# Mutational analysis of a nanobody designed against valyl-tRNA synthetase

The target is a protein annotated as valyl-tRNA synthetase, and the sequence used here may represent a single domain.

Target sequence: MRVFLATVAGCLLATTAFAAQARALSQNERQVCGWGSQIAAEAQQAKLSGVTLYATRKRLQARKFDKPWMRMTAFGITEQTYNSRSQLKPAAIKQTYYEQCAQHAVAKR

Starting nanobody (VHH): DVQLVESGGGLVQPGGSLRLSCAASGFTSSIIYMGWFRQAPGKEREFIGAIPQDGDEKFYAVSVKGRFTISRDNSKNTLYLQMNSLRPEDTAVYYCAAFVSGYTFFFVASLYWGQGTLVTVSS

Backbone model:
């Protein structure tokens, strides 16, 4: 019983710590980091599938972006992803990108 | 201190030319893309074009393609915008932007911006 309560409390503390960190970001920061993480995952998937950086740039050039800054940012994320030697799965790249984006956003404050 | 400083803005007649410069200083990581944006009064900031570090694949907004040329001098960390055949609708504050490489997969939240330089094309 006491060990079971401690385990539940540990899970709740971990959950609340994650939620508190997510609330530390503004809505705009969460949207920017989420969007960028998706771009990074897509670039990693293309890289691992053998698509050249040139071909991926051409696909991005044709792509519609909702905001003016997104196109240049997508090209930057994509080039950095291709220059990396990482063979991590796209989902792992997505998570890593988001975490580092969030840490950078908090550190800039 | 990281800085982007634009210069070369001014008043010009339609059909004229201007050359803008953007000097980058204080960056400790590679600037992997540089680009130009502009903002006309009452409008959102508009993408003009960008150039990667290697210079191979420049890309431009449709509204300026054929009239504007982007170049960069990596030895001076300076970005240029050559504007030809200027039109009144090119009137705006022109901003330099830089995308800096990270150590891992972090590339976001840090388009660095200059203060802007005003270009007025008056008929």
């Amino acid at each position: 019983m006491r060990v079971f309560l401690a385990t539940v409390a540990g899970c709740l503390l971990a959950t609340t710590a994650f939620a508190a960190q997510a609330r530390a970001l503004s809505q705009n920061e969460r949207q920017v980091c989420g969007w960028g993480s998706q771009i990074a995952a897509e670039a990693q998937q293309a890289k691992l599938s053998g698509v050249t950086l040139y071909a991926t740039r051409k696909r991005l050039q044709a792509r519609k972006f909702d905001k003016p800054w997104m196109r240049m940012t997508a090209f930057g994320i994509t080039e950095q992803t291709y220059n990396s030697r990482s063979q991590l799965k796209p989902a792992a790249i997505k998570q890593t990108y988001y975490e580092q984006c969030a840490q950078h956003a908090v550190a800039k404050r | 201190d990281v800085q982007l400083v634009e210069s070369g803005g001014g008043l010009v007649q339609p059909g004229g030319s201007l050359r803008l410069s953007c000097a980058a200083s204080g960056f400790t990581s590679s600037i992997i893309y540089m680009g130009w944006f502009r903002q006309a009064p009452g409008k959102e900031r508009e993408f003009i074009g960008a150039i990667p570090q290697d210079g191979d694949e420049k890309f431009y907004a449709v509204s300026v393609k054929g009239r504007f040329t982007i170049s960069r001098d990596n030895s001076k960390n300076t970005l240029y915008l050559q504007m030809n055949s200027l039109r009144p609708e090119d009137t705006a504050v022109y901003y330099c932007a830089a995308f800096v490489s990270g150590y891992t997969f972090f590339f976001v939240a840090s388009l660095y911006w200059g203060q802007g330089t005003l270009v007025t094309v008056s008929s």

The site is helical. It includes a largely nonpolar patch formed by target P68, W69, M72, F75 and G76, along with polar residues such as R57, E79, Q80 and Q100. Both chains are numbered sequentially, without an antibody numbering scheme.

All structures and effects on binding come from a prediction model and are plausible estimates, not measurements. Each round mutates the current lead, initially the starting nanobody, and is judged against it.

## Round 1: F99E and F105L

The CDR3 pair F99E and F105L is predicted to be deleterious. In the lead, F99 rests against target T73 and G76, while F105 contacts target I93 and hydrogen bonds through its backbone to target Q100. The variant cannot be placed reliably on the target, so its contacts are unknown. Burying a charge at position 99 may be costly, but the two effects cannot be separated.

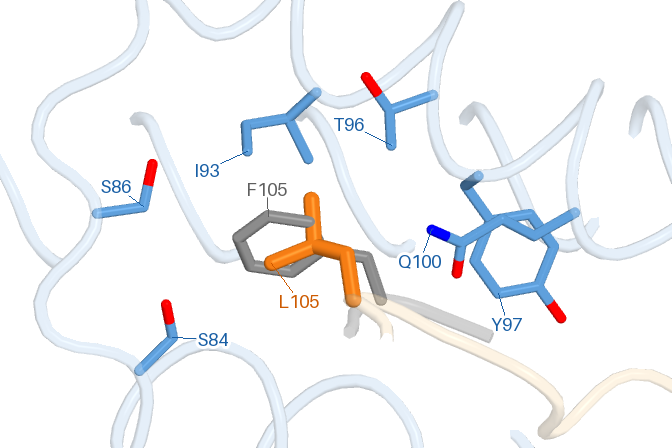
F105L with target I93, T96, Y97 and Q100, showing the old side chain in gray, the new one in orange and the target residues in blue. Dashes in these pictures mark polar contacts in a single prediction; a bond that most other predictions lack is treated as absent in the text.

## Round 2: L111D

L111D, in CDR3, ranks worse than the current lead. The leucine lies against target W69 and M72, and with aspartate the model finds no dependable binding arrangement. A short, charged side chain probably gives up its hydration here with little in return.

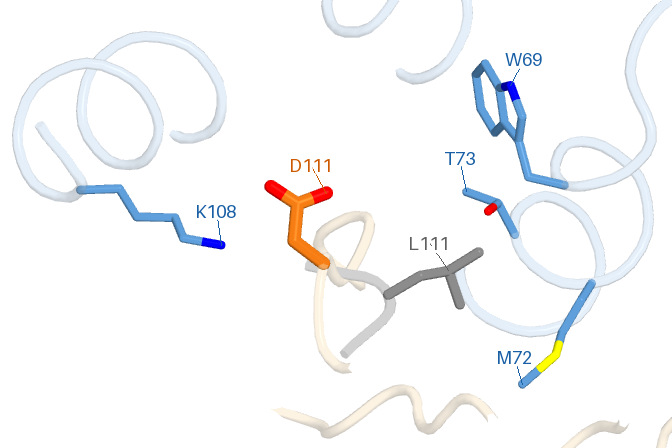
L111D overlaid on the earlier design's pose, with target W69, M72, T73 and K108.

## Round 3: F105R and A109G

Together, the CDR3 mutations F105R and A109G are predicted to boost binding strongly, and the variant becomes the current lead. Position 105 gives up its contacts with target I93 and Q100, and the arginine finds no consistent partner. G109 grazes target Q80, whereas the alanine has no stable contact.

The gains appear elsewhere: binder A50 meets target F75, and the backbone of binder F107 hydrogen bonds to target Q80. Glycine may let the loop settle differently, and arginine may suit an exposed position, but neither can be credited alone.

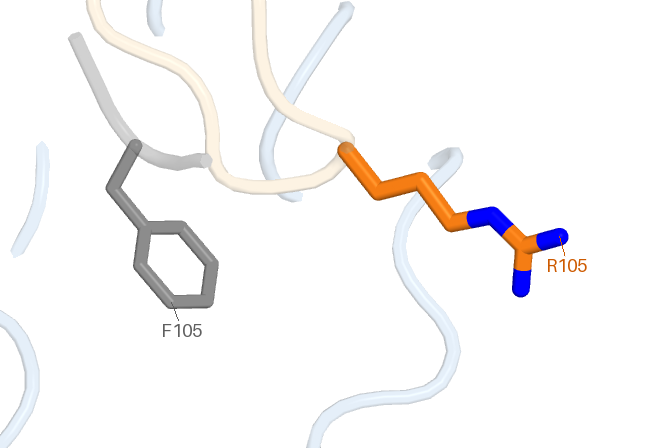
F105R with the old binder overlaid on the new pose and no target residue near enough to draw.

## Round 4: G109D

G109D comes out far behind in the prediction. The glycine's light contact with target Q80 gives way to equally marginal contacts with target T73, Y97 and H104. Packing shifts elsewhere too, with binder R45 leaving target P68 and binder A50 moving from target F75 to M72. This part of CDR3 may need the small size or flexibility of glycine.

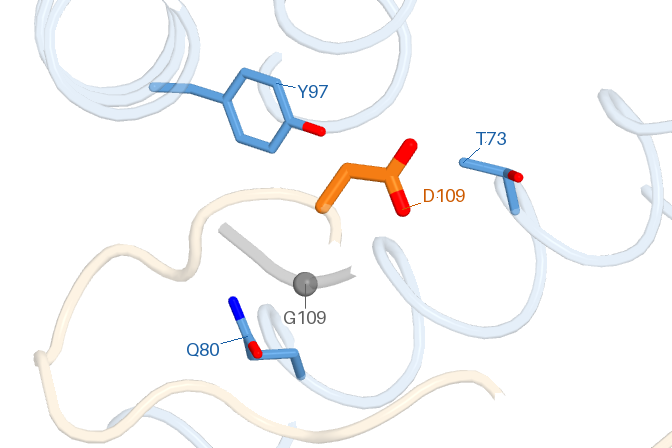
G109D with target T73, Q80 and Y97.

## Round 5: F59Q and L111N

Combining F59Q in CDR2 with L111N in CDR3 is predicted to destabilize the complex substantially. Position 59 keeps target Q61 and F75 but loses R71. N111 trades the leucine's packing against target W69 and M72 for hydrogen bonds to target T73 and the W69 backbone. The new bonds apparently do not repay the loss of nonpolar contact, although each mutation's share is unknown.

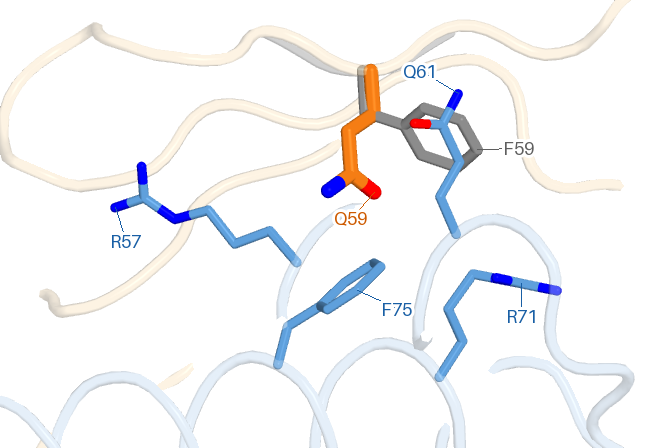
F59Q with target R57, Q61, R71 and F75.

## Round 6: A97Y

A97Y, at the base of the binder's CDR3, ranks much worse. The alanine only brushes target M72, whereas the tyrosine presses against it, and binder I32 gains contact with target E79. These contacts do not explain the result. One possibility is that the large ring crowds neighboring binder residues.

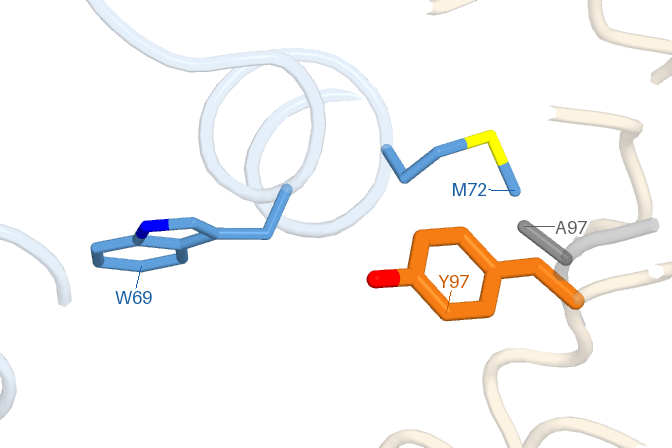
Binder A97Y with target W69 and M72.

## Round 7: G35S

The CDR1 mutation G35S is predicted to be strongly deleterious. Serine turns a marginal contact with target M72 into a closer one, while binder I32 shifts from target G76 to E79. A plausible cost is the placement of a hydroxyl group against a nonpolar surface with no hydrogen bond to the target.

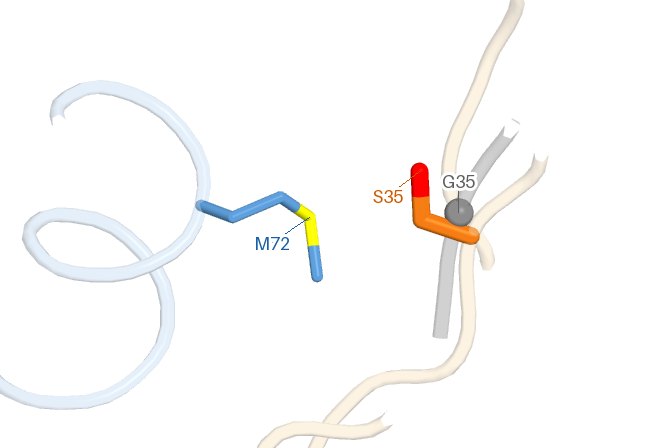
G35S with target M72.

## Round 8: F99S

F99S is predicted to diminish binding. The CDR3 phenylalanine covers target T73 and G76, but serine only skims M72 and G76. Among other shifts, the salt bridge from binder E57 to target R57 disappears, although binder Y33 gains a hydrogen bond to that arginine. Because target G76 has no side chain, it likely leaves a hollow on the helix that a ring can fill and serine cannot.

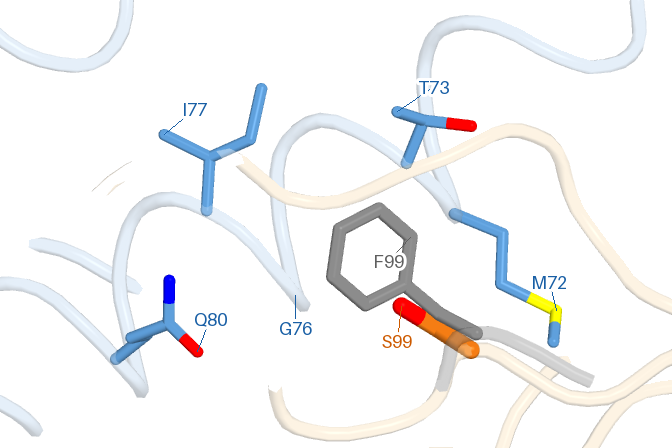
F99S with target M72, T73, G76, I77 and Q80.

## Round 9: F59T and G109N

The variant carrying F59T and G109N ranks far below the current lead. T59 retains target Q61 and F75 and adds a hydrogen bond to Q61, but it does not reach R71. N109 makes no lasting target contact. As with G109D, binder R45 and A50 lose their contacts with target P68 and F75, respectively. This fits a preference for glycine at position 109, though removing the ring at position 59 may also contribute.

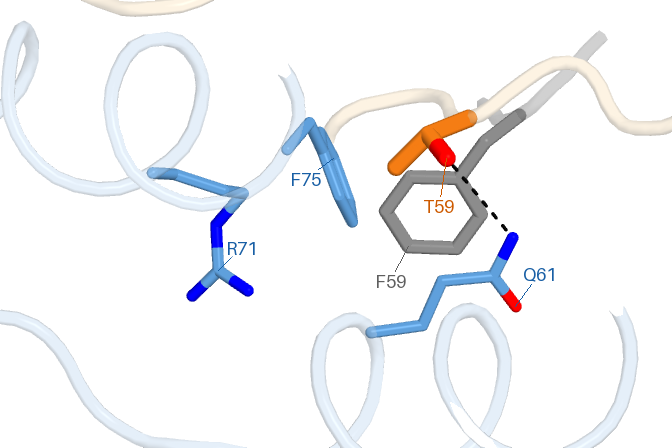
F59T with target Q61, R71 and F75.

## Round 10: S101W

With S101W in CDR3, the design comes out behind in the prediction. Tryptophan lies against target Q80, which serine hardly reaches. Other contacts rearrange, with binder I32 moving from target G76 to E79 and binder A50 losing target F75. The added bulk may improve one contact at the expense of the surrounding fit.

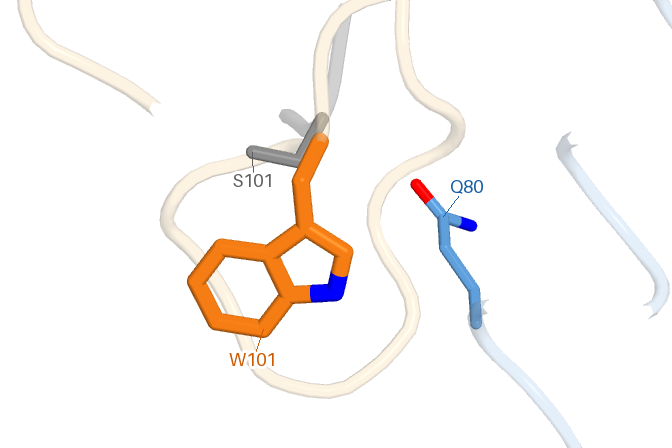
S101W with target Q80.

## Round 11: Y33A and L111Q

Pairing Y33A in CDR1 with L111Q in CDR3 is predicted to diminish binding sharply. In the lead, Y33 sits against target F75 and E79, and L111 against target W69 and M72. No trustworthy model of the variant complex emerges. Removing an aromatic ring while making position 111 polar probably weakens two packing sites at once, but the effect of Y33A alone is unknown.

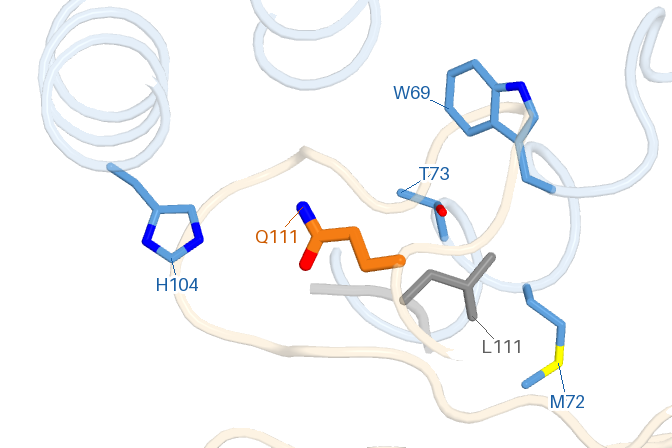
L111Q overlaid on the earlier design's pose, with target W69, M72, T73 and H104.

## Round 12: F106L

F106L, in CDR3, is predicted to be neutral and is not carried forward. Phenylalanine contacts target I93 and Q100, while leucine only grazes target Q80 and S84. The neighboring binder F107 picks up target T96. Either this offsets the loss, or the ring at position 106 contributes little.

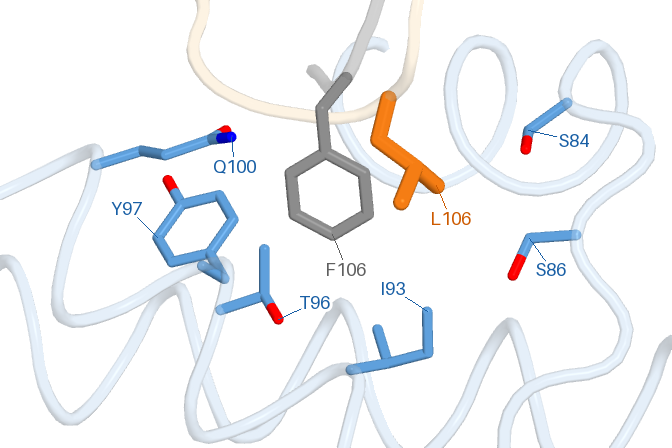
F106L with target S84, I93, T96 and Q100.

## Round 13: I32L

The CDR1 mutation I32L is predicted to be beneficial and joins F105R and A109G in the current lead. The side chain keeps target Q80 and exchanges G76 for E79, while binder S110 loses a hydrogen bond to target H104. Leucine branches farther from the backbone and may fit the helix surface more comfortably. The E79 contact alone is an unlikely explanation, since several lower-ranking variants also make it.

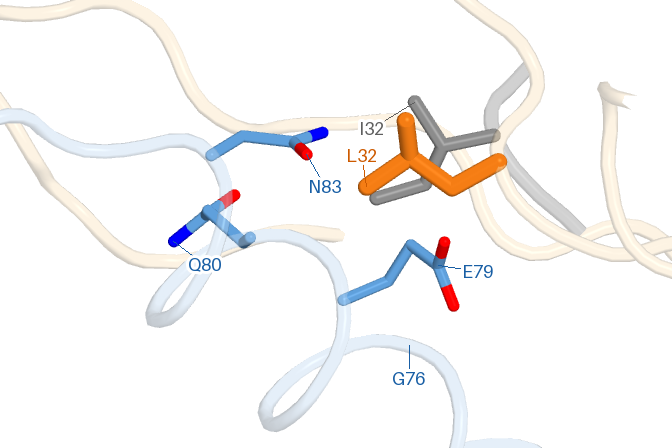
I32L with target G76, E79, Q80 and N83.

## Round 14: L32H

L32H falls far behind the current lead in the prediction. Histidine holds on to target Q80 but not E79, and the backbone hydrogen bond from binder G102 to target Q80 is lost. New packing elsewhere, on target M72 and T96, does not compensate. The flat, polar ring seems a poorer match here than an aliphatic side chain.

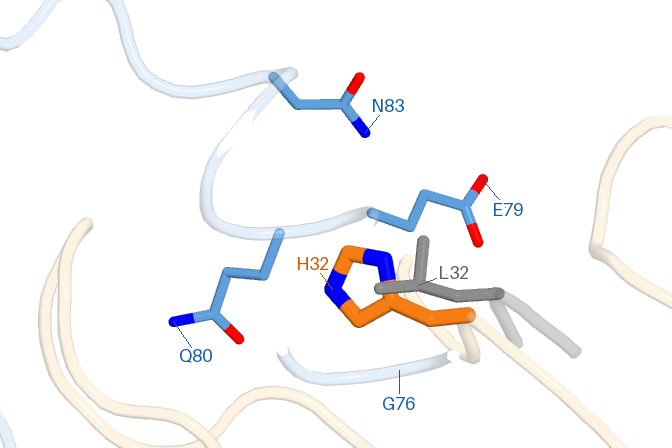
L32H with target G76, E79, Q80 and N83.

## Round 15: G35F

G35F is predicted to stabilize the complex greatly and is added to the current lead. Where glycine scarcely reaches target M72, phenylalanine engages both M72 and F75. Binder F59 also gains target R57, and the backbone of binder Y60 hydrogen bonds to target Q61, although binder R45 and W113 lose contacts with target P68 and W69.

The ring probably fills a gap over the nonpolar patch. Serine also reaches target M72 yet ranks much worse than glycine, so the position appears to reward hydrophobic bulk specifically.

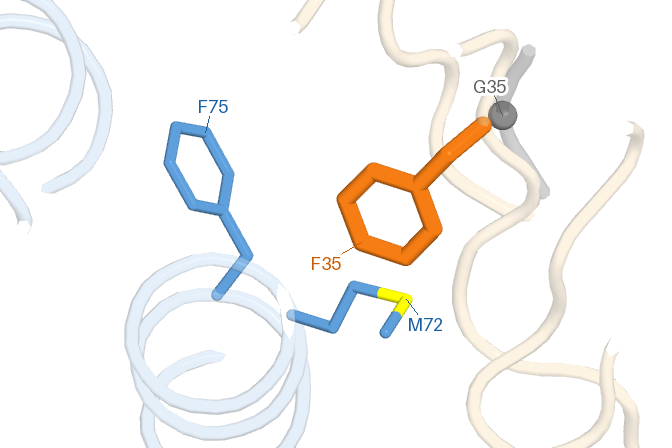
G35F with target M72 and F75.

## Round 16: F35G and E57I

The reversion F35G, combined with E57I in CDR2, ranks worse and is not retained. Position 35 loses target F75 and returns to a faint contact with M72. Binder I57 still lies against target Y54 and R57 and adds K58, but it cannot form the glutamate's salt bridge, and binder D56 pairs with target R57 instead. Given round 15, losing the ring is the likely cause, and the effect of E57I itself is unresolved.

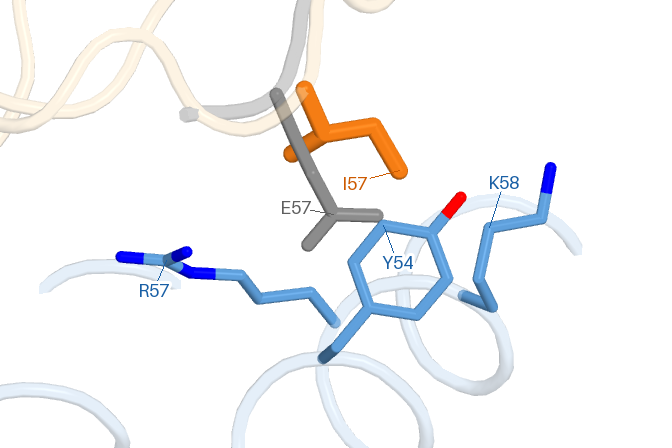
Binder E57I with target Y54, R57 and K58.

## Final design

The best design is the round 15 variant, which carries I32L, G35F, F105R and A109G. It ranks far better than the starting nanobody, and its interface is predicted with confidence.

Final sequence: DVQLVESGGGLVQPGGSLRLSCAASGFTSSILYMFWFRQAPGKEREFIGAIPQDGDEKFYAVSVKGRFTISRDNSKNTLYLQMNSLRPEDTAVYYCAAFVSGYTRFFVGSLYWGQGTLVTVSS

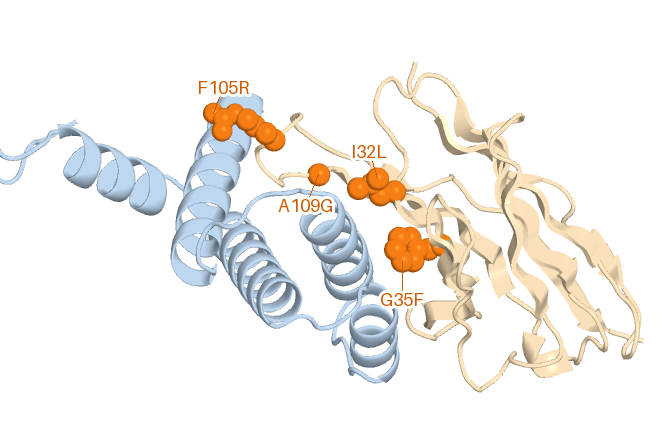
The final complex, with the target in pale blue, the binder in pale orange and the side chains that differ from the start as orange spheres.

## What this target wants from a binder

The predictions favor hydrophobic coverage of the target surface from P68 to I77. Binder F35 covers target M72 and F75, binder F99 covers target T73, G76 and I77, and binder L111 covers target W69, M72 and T73. The binder's Y33, F37, F59 and W113 extend this aromatic surface, although none is tested alone.

Around that core, the predictions favor leucine at binder position 32, beside target Q80, and glycine at 109, introduced together with arginine at 105. Position 106 accepts either phenylalanine or leucine. The modelled polar contacts include salt bridges from binder D54 and E57 to target R57, and hydrogen bonds from the backbones of binder Y60 and F107 to target Q61 and Q80.

The predictions disfavor small polar or charged side chains at binder positions 35, 99 and 111, and possibly 59, even where new hydrogen bonds form. They also disfavor histidine at 32 and aspartate, or possibly asparagine, at 109. Tyrosine at 97 and tryptophan at 101 both add contact yet rank worse, so extra bulk appears useful only where a nonpolar gap is available to receive it.